Substitutions in a nanobody designed against Marinoscillum arsenate reductase

The target is arsenate reductase from Marinoscillum, or possibly one domain of it: MEIAENEMLFIYDSNDLQDREALAYAKSLKHYHVKALDVRKHTFTEWQLEEILERLEMEPDDLINQRSAVYLEEYVGVELSREDALKAIRKHTDLIRTPVAIYHDTARLIGSSYEFIKKEM

The starting nanobody, numbered sequentially along its chain, is: QVQLQESGGGLVMTGGSLRLSCAVSGRTDILQAMAWFRQAPGKEREFVSGMIVGGTRTYSADSVKDRFTISRDKTKNTVYLQMNSLKPEDTAVYYCAASEVYTRAGLTNPEEYDYWGQGTQVTVSS

Predicted complex (target, then binder):
């Protein structure tokens, strides 16, 4: 993924109010031009997912939101190999834990907009 | 608000084992990372072991990597530190910490953690 020095890629779920609030706070920071990616609309290549995982230093199952509707309907009680977890995420991008902010050479998994803003001020 | 309460510390002989517990209460749904730190008298607080909340991957300092294991009981909102093969140099106050933001570089940095327990003393005698 190509991200300029003044850009932030913000991966979020448009169905989640907290994610929408976090996106609004990210846009208010003025330090970055925010490019928002909605997991409800965007699809990721395997290469893009591997880069996200590398920046987070996560395995694919660490990126799975176990509270998501798709997880609860299709994956509860299922052990997934690394490859099967990647395939699941590519098939259902709403499995991805959100929000994730990507900028510079790092990635952050965010629990609340308040702490994210506090740390970026 | 998140509140952390450690327990399970005490006195143990060299080679012994202890399991520390960290009870987590409040807005636990926003937590992304948890870790154990320790501080010996006259030393800086140092990273012991950490984990991604909701994931399976864990991280440990090299000095404890094969002896200490962090784990989480999702049903009890409790994080554990299993400490085996204890040495006198493991003597310290052990702290549980939590963060609403995860990044790998920040996992080992005490300044990334905004919620702390009060600590529990572990003393390893010869």

All structures and binding effects are computed predictions, and none is confirmed by experiment.

1. The first mutant has serine in place of Gly54, a CDR2 residue that grazes the target's Gln66 and Arg97. Predicted binding is diminished, and the starting design remains the baseline. No reliable binding pose emerges. The loop may need glycine's flexibility or lack room for a side chain.

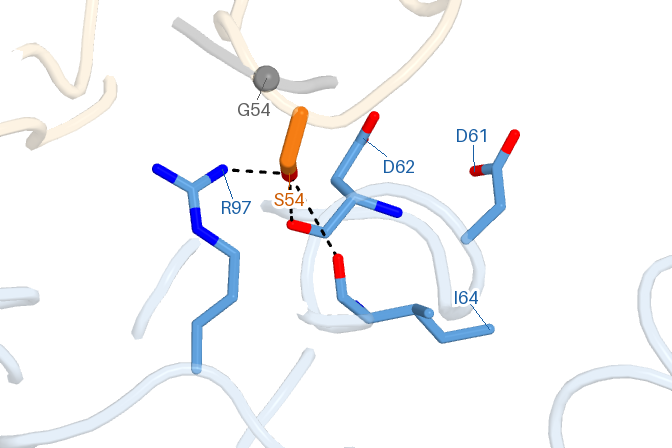
Serine in place of Gly54 near target Asp61, Asp62, Ile64 and Arg97, with the old side chain gray, the new one orange and target residues blue. Throughout, dashed lines are the polar contacts of just the one model drawn; the text counts only contacts that most of the models share.

2. Lysine is placed in CDR1 instead of Ile30, which makes only slight contact with the target's Gly111. The substitution is a large gain for predicted binding, and this mutant becomes the baseline. Lys30 packs against target Gly111 and Ser112, while the binder's Glu100 gains packing and a backbone hydrogen bond with Ser112. The longer side chain probably helps seat both binder loops against this target loop.

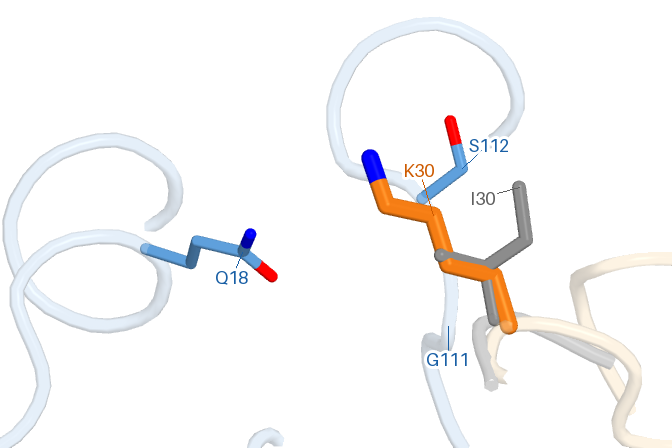
Lysine in place of Ile30, with target Gln18, Gly111 and Ser112.

3. Phenylalanine replaces Tyr102 in CDR3. The tyrosine packs against the target's Leu56, Met58 and Leu109, hydrogen-bonds to the Leu56 backbone and pairs its own backbone with that of Leu109. In the model, the mutant appears worse at binding, and the baseline stands. Phenylalanine keeps the packing and backbone pairing but lacks the hydroxyl to bond with Leu56, which likely explains the loss.

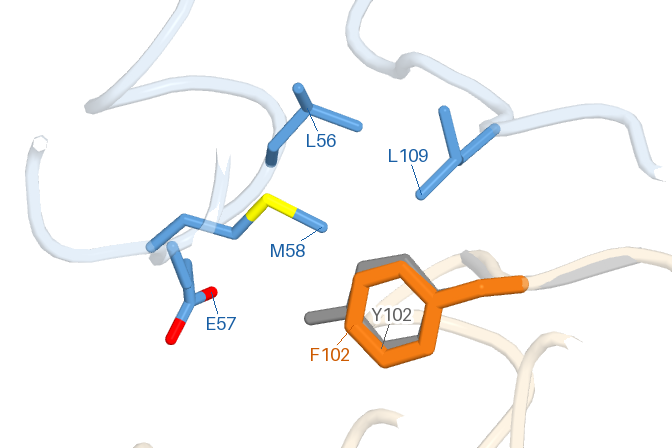
Phenylalanine in place of Tyr102, with target Leu56, Glu57, Met58 and Leu109.

4. This mutant has glutamine in place of Gly54 and glutamate in place of Gly55. Both CDR2 glycines lie lightly against the target's Arg97, with Gly54 also near its Gln66 and Gly55 near its Asp62. The pair makes predicted binding much weaker and is dropped. The model finds no dependable pose. The effects cannot be separated, but the result agrees with the serine mutant in suggesting little tolerance for side chains here.

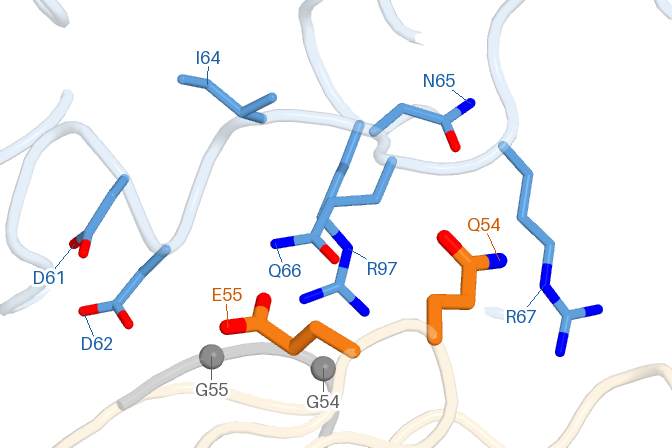
Glutamine and glutamate in place of Gly54 and Gly55, with target Asp61, Asp62, Gln66, Arg67 and Arg97.

5. In CDR3, glutamate replaces Val101 and alanine replaces Glu112. Val101 packs against the target's Arg108, Glu115, Phe116 and Lys119, while Glu112 forms a salt bridge with Arg108 and contacts Lys119. The computed effect on binding is about neutral, so the baseline is kept. Glu101 takes over the salt bridge and hydrogen-bonds to the Phe116 backbone, but the binder's Thr103 loses its hydrogen bonds to target Thr106 and Ala107. The gains and losses may cancel.

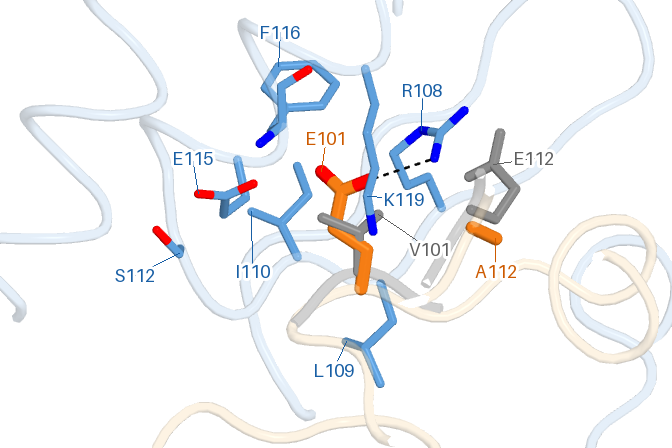
Glutamate in place of Val101 and alanine in place of Glu112, with target Arg108, Glu115, Phe116 and Lys119.

6. Here isoleucine is examined in place of Ser99, a CDR3 residue in marginal contact with the target's Lys119. Predicted binding is essentially unaffected, and the substitution is not retained. Isoleucine also only brushes Lys119, so its hydrophobic bulk apparently finds little to pack against.

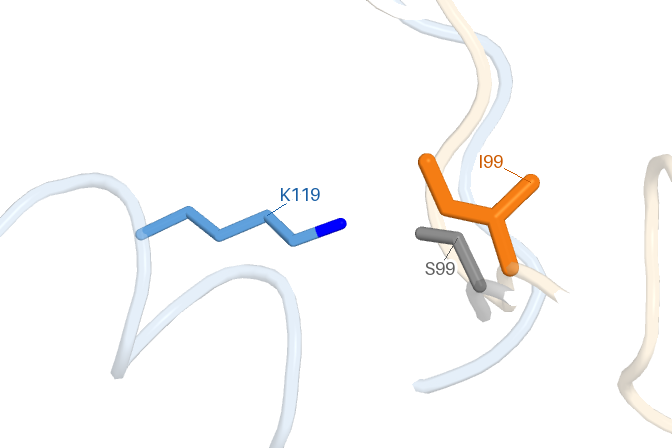
Isoleucine in place of Ser99, with target Lys119.

7. Phenylalanine in place of Arg57 in CDR2 is combined with leucine in place of Tyr102. Arg57 forms a salt bridge with the target's Glu59 and hydrogen bonds with its Glu57 and Asp62, while Tyr102 lies against its Leu56, Met58 and Leu109. The combination is a large loss for predicted binding and is set aside. No credible pose results. Removing a positive charge beside acidic residues and removing the tyrosine's ring and hydroxyl could each contribute.

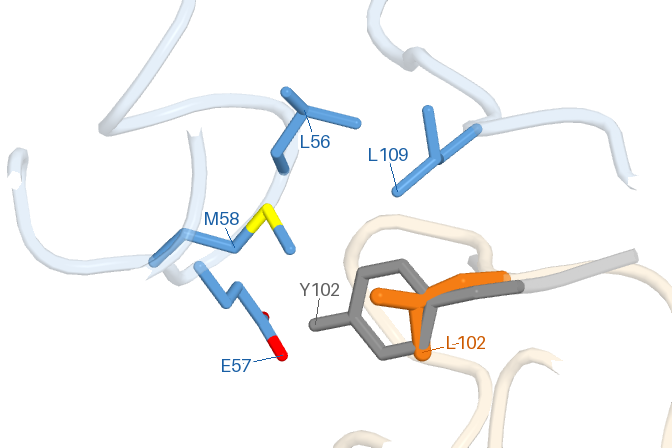
Leucine in place of Tyr102, with target Leu56, Glu57, Met58 and Leu109.

8. Serine replaces Gln32, a CDR1 residue that hydrogen-bonds to the target's Arg97 and packs against its Leu109, Ile110 and Gly111. The modelled mutant appears far worse at binding, and the baseline is unchanged. Ser32 hydrogen-bonds to the Gly111 backbone but loses glutamine's contacts. It is probably too small to fill the space against this stretch of the target.

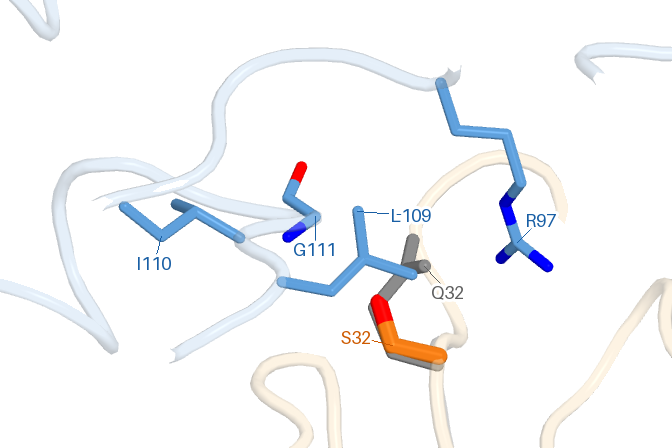
Serine in place of Gln32, with target Arg97, Leu109, Ile110 and Gly111.

9. Isoleucine is tested in place of the same Gln32, beside the target's Arg97 and Leu109 to Gly111. It makes predicted binding stronger and joins Lys30 in the baseline. Ile32 preserves the packing without the Arg97 hydrogen bond, and the binder's Gly54 and Thr56 gain hydrogen bonds to target Gln66 and Asp61, respectively. Together with the serine result, this suggests that filling a partly hydrophobic site matters more than bonding to Arg97.

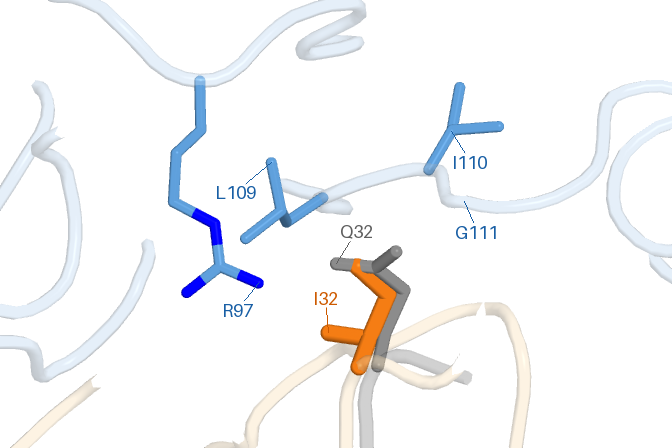
Isoleucine in place of Gln32, with target Arg97, Leu109, Ile110 and Gly111.

10. Aspartate replaces Thr56 in CDR2. The threonine packs against and hydrogen-bonds to the target's Asp61, and has a backbone hydrogen bond with its Asp62. The predicted effect on binding is detrimental, so threonine stays. Asp56 keeps only the bond to Asp62 and brings a negative charge close to Asp61, probably trading a favorable contact for repulsion.

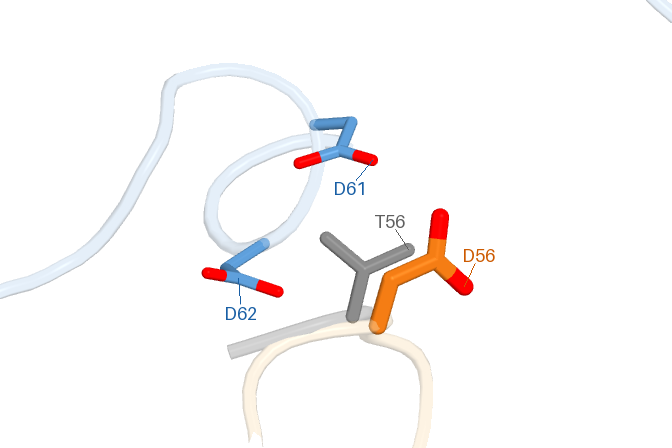
Aspartate in place of Thr56, with target Asp61 and Asp62.

11. Leucine is examined in place of Ile52, which packs from CDR2 against the target's Met58 and Asp62. Computed binding is diminished, and isoleucine is kept. Leu52 touches the same residues, but the binder loses contacts elsewhere: Asp29 with target Arg67, Ile32 with target Ile110, and Thr56 with target Asp61. Leucine's different branching may shift the neighboring loops.

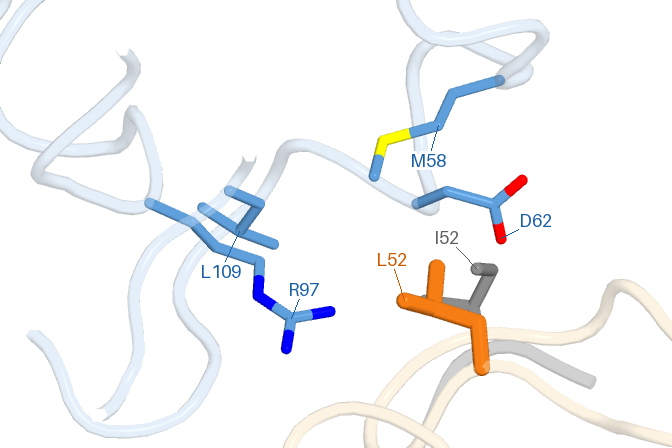
Leucine in place of Ile52, with target Met58, Asp62, Arg97 and Leu109.

12. Valine replaces Leu31, a CDR1 residue that just reaches the target's Arg97. The substitution is predicted to be roughly binding-neutral and is not carried forward. Val31 makes no consistent target contact, and backbone hydrogen bonds from the binder's Asp29 to target Arg67 and from its Glu112 to target Lys119 disappear. These contacts seem to contribute little.

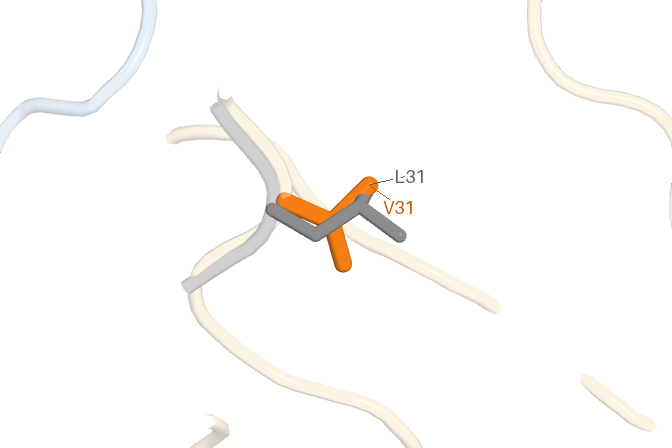
Valine in place of Leu31, with no target residue close enough to be drawn.

13. Lysine replaces Arg104, a CDR3 residue that packs against the target's Glu57 and forms a salt bridge with it. In the model, the mutant appears worse at binding, so arginine remains. Lys104 keeps both interactions. Only the bond between binder Asp29 and target Arg67 is lost, as it is with Val31 at no evident cost, so the contacts do not explain this result.

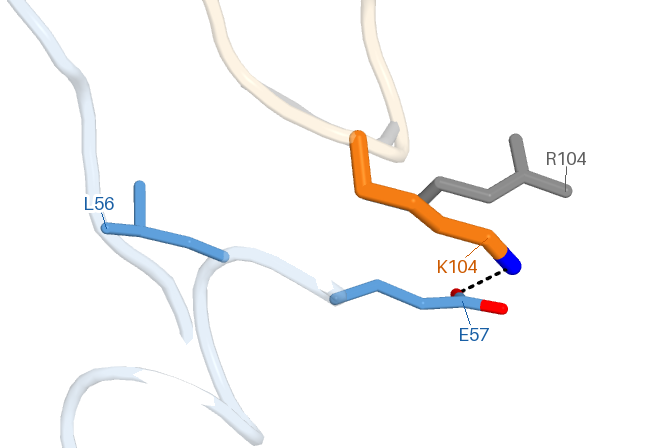
Lysine in place of Arg104, with target Leu56 and Glu57.

14. This mutant has tyrosine in place of Arg57 and tryptophan in place of Tyr102. In the current baseline, Arg57 has a backbone hydrogen bond with the target's Asp62, and Tyr102 contacts its Leu56, Met58 and Leu109. The pair makes predicted binding much weaker and is discarded. Both positions keep their hydrogen bonds, but Trp102 no longer packs against Leu56. The binder's Gly54 and Tyr59 also lose bonds to target Gln66 and Glu57, respectively, though new ones form elsewhere. The bulky rings may disturb the fit, and neither can be singled out.

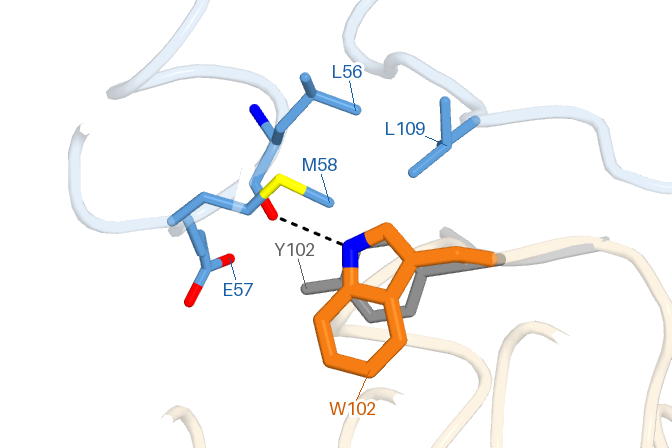
Tryptophan in place of Tyr102, with target Leu56, Glu57, Met58 and Leu109.

15. In CDR3, valine replaces Glu100 and serine replaces Thr103. Glu100 pairs its backbone with the target's Gly111 and Ser112 and packs against Ser112 and the like-charged Glu115. Thr103 hydrogen-bonds to target Thr106 and Ala107 and packs against Arg108. The computed effect on binding is favorable, and both substitutions enter the baseline. Val100 keeps the backbone bonds and packing without the charge, whereas Ser103 only skims the target. Relief of repulsion from Glu115 is a plausible cause, although neither substitution is tested alone.

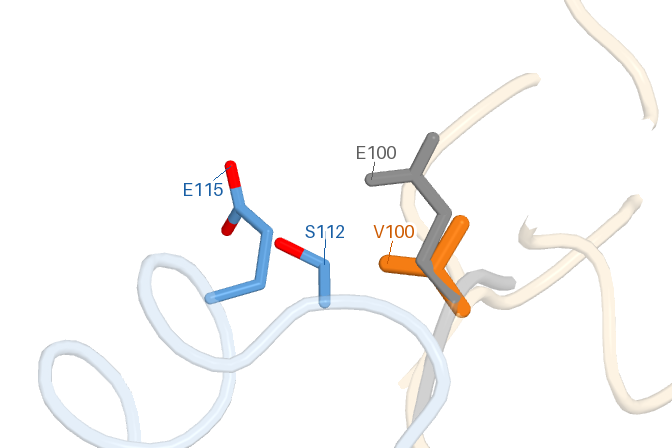
Valine in place of Glu100, with target Ser112 and Glu115.

16. Here glutamate in place of Ile52 is examined with tryptophan in place of Arg104. Ile52 packs against the target's Met58 and Asp62, and Arg104 forms a salt bridge with its Glu57. Predicted binding is greatly diminished, and the baseline holds. The model cannot place the mutant with confidence. Either a new negative charge near Asp62 or the removal of the charge pairing with Glu57 could be responsible.

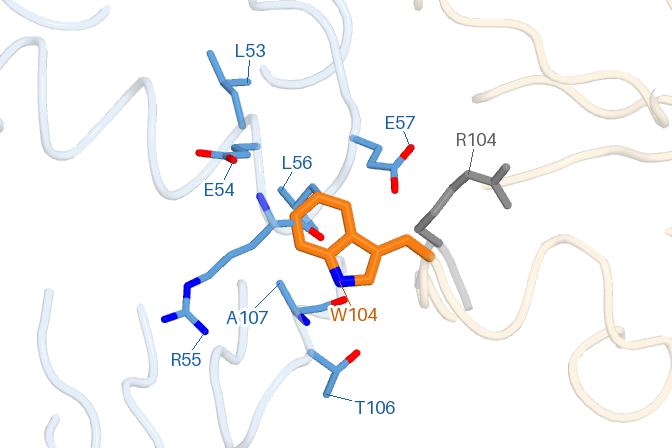
Tryptophan in place of Arg104, laid onto the baseline's pose, with target Arg55, Leu56, Glu57, Thr106 and Ala107.

The best design is mutant 15, which carries Lys30, Ile32, Val100 and Ser103. Its interface is modelled with confidence, and it is predicted to bind far better than the starting nanobody.

Its sequence is: QVQLQESGGGLVMTGGSLRLSCAVSGRTDKLIAMAWFRQAPGKEREFVSGMIVGGTRTYSADSVKDRFTISRDKTKNTVYLQMNSLKPEDTAVYYCAASVVYSRAGLTNPEEYDYWGQGTQVTVSS

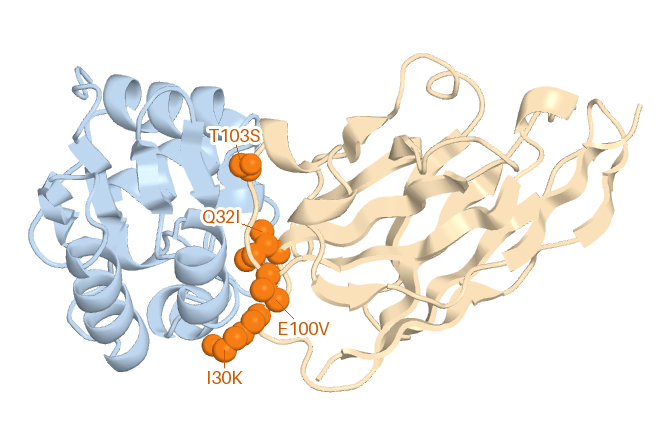
The final complex, with the target pale blue, the binder pale orange and side chains that differ from the start as orange spheres.

The predictions favor a binder that fits closely along the target's Leu109 to Ser112. On the binder, this means lysine at position 30, reaching target Gly111, Ser112 and Gln18, a hydrophobic side chain such as isoleucine at 32, and backbone pairing from positions 100 and 102. An uncharged residue at 100 appears to suit the nearby target Glu115, though that evidence comes from a paired substitution.

Around the target's Leu56 and Met58, the predictions favor the binder's Tyr102, with both ring and hydroxyl, and its Ile52. Along the target's acidic stretch from Glu57 to Asp62, they favor Arg104 and the neutral, hydrogen-bonding Thr56. Arg57 and Gly55 are also best kept, although each is changed only alongside another residue. Binder positions 31 and 99 tolerate the substitutions tried but gain nothing. The predictions weigh against a side chain at 54, a small residue at 32 and added negative charge facing target Asp61 and Asp62. Even conservative exchanges at 52, 102 and 104 carry a predicted cost.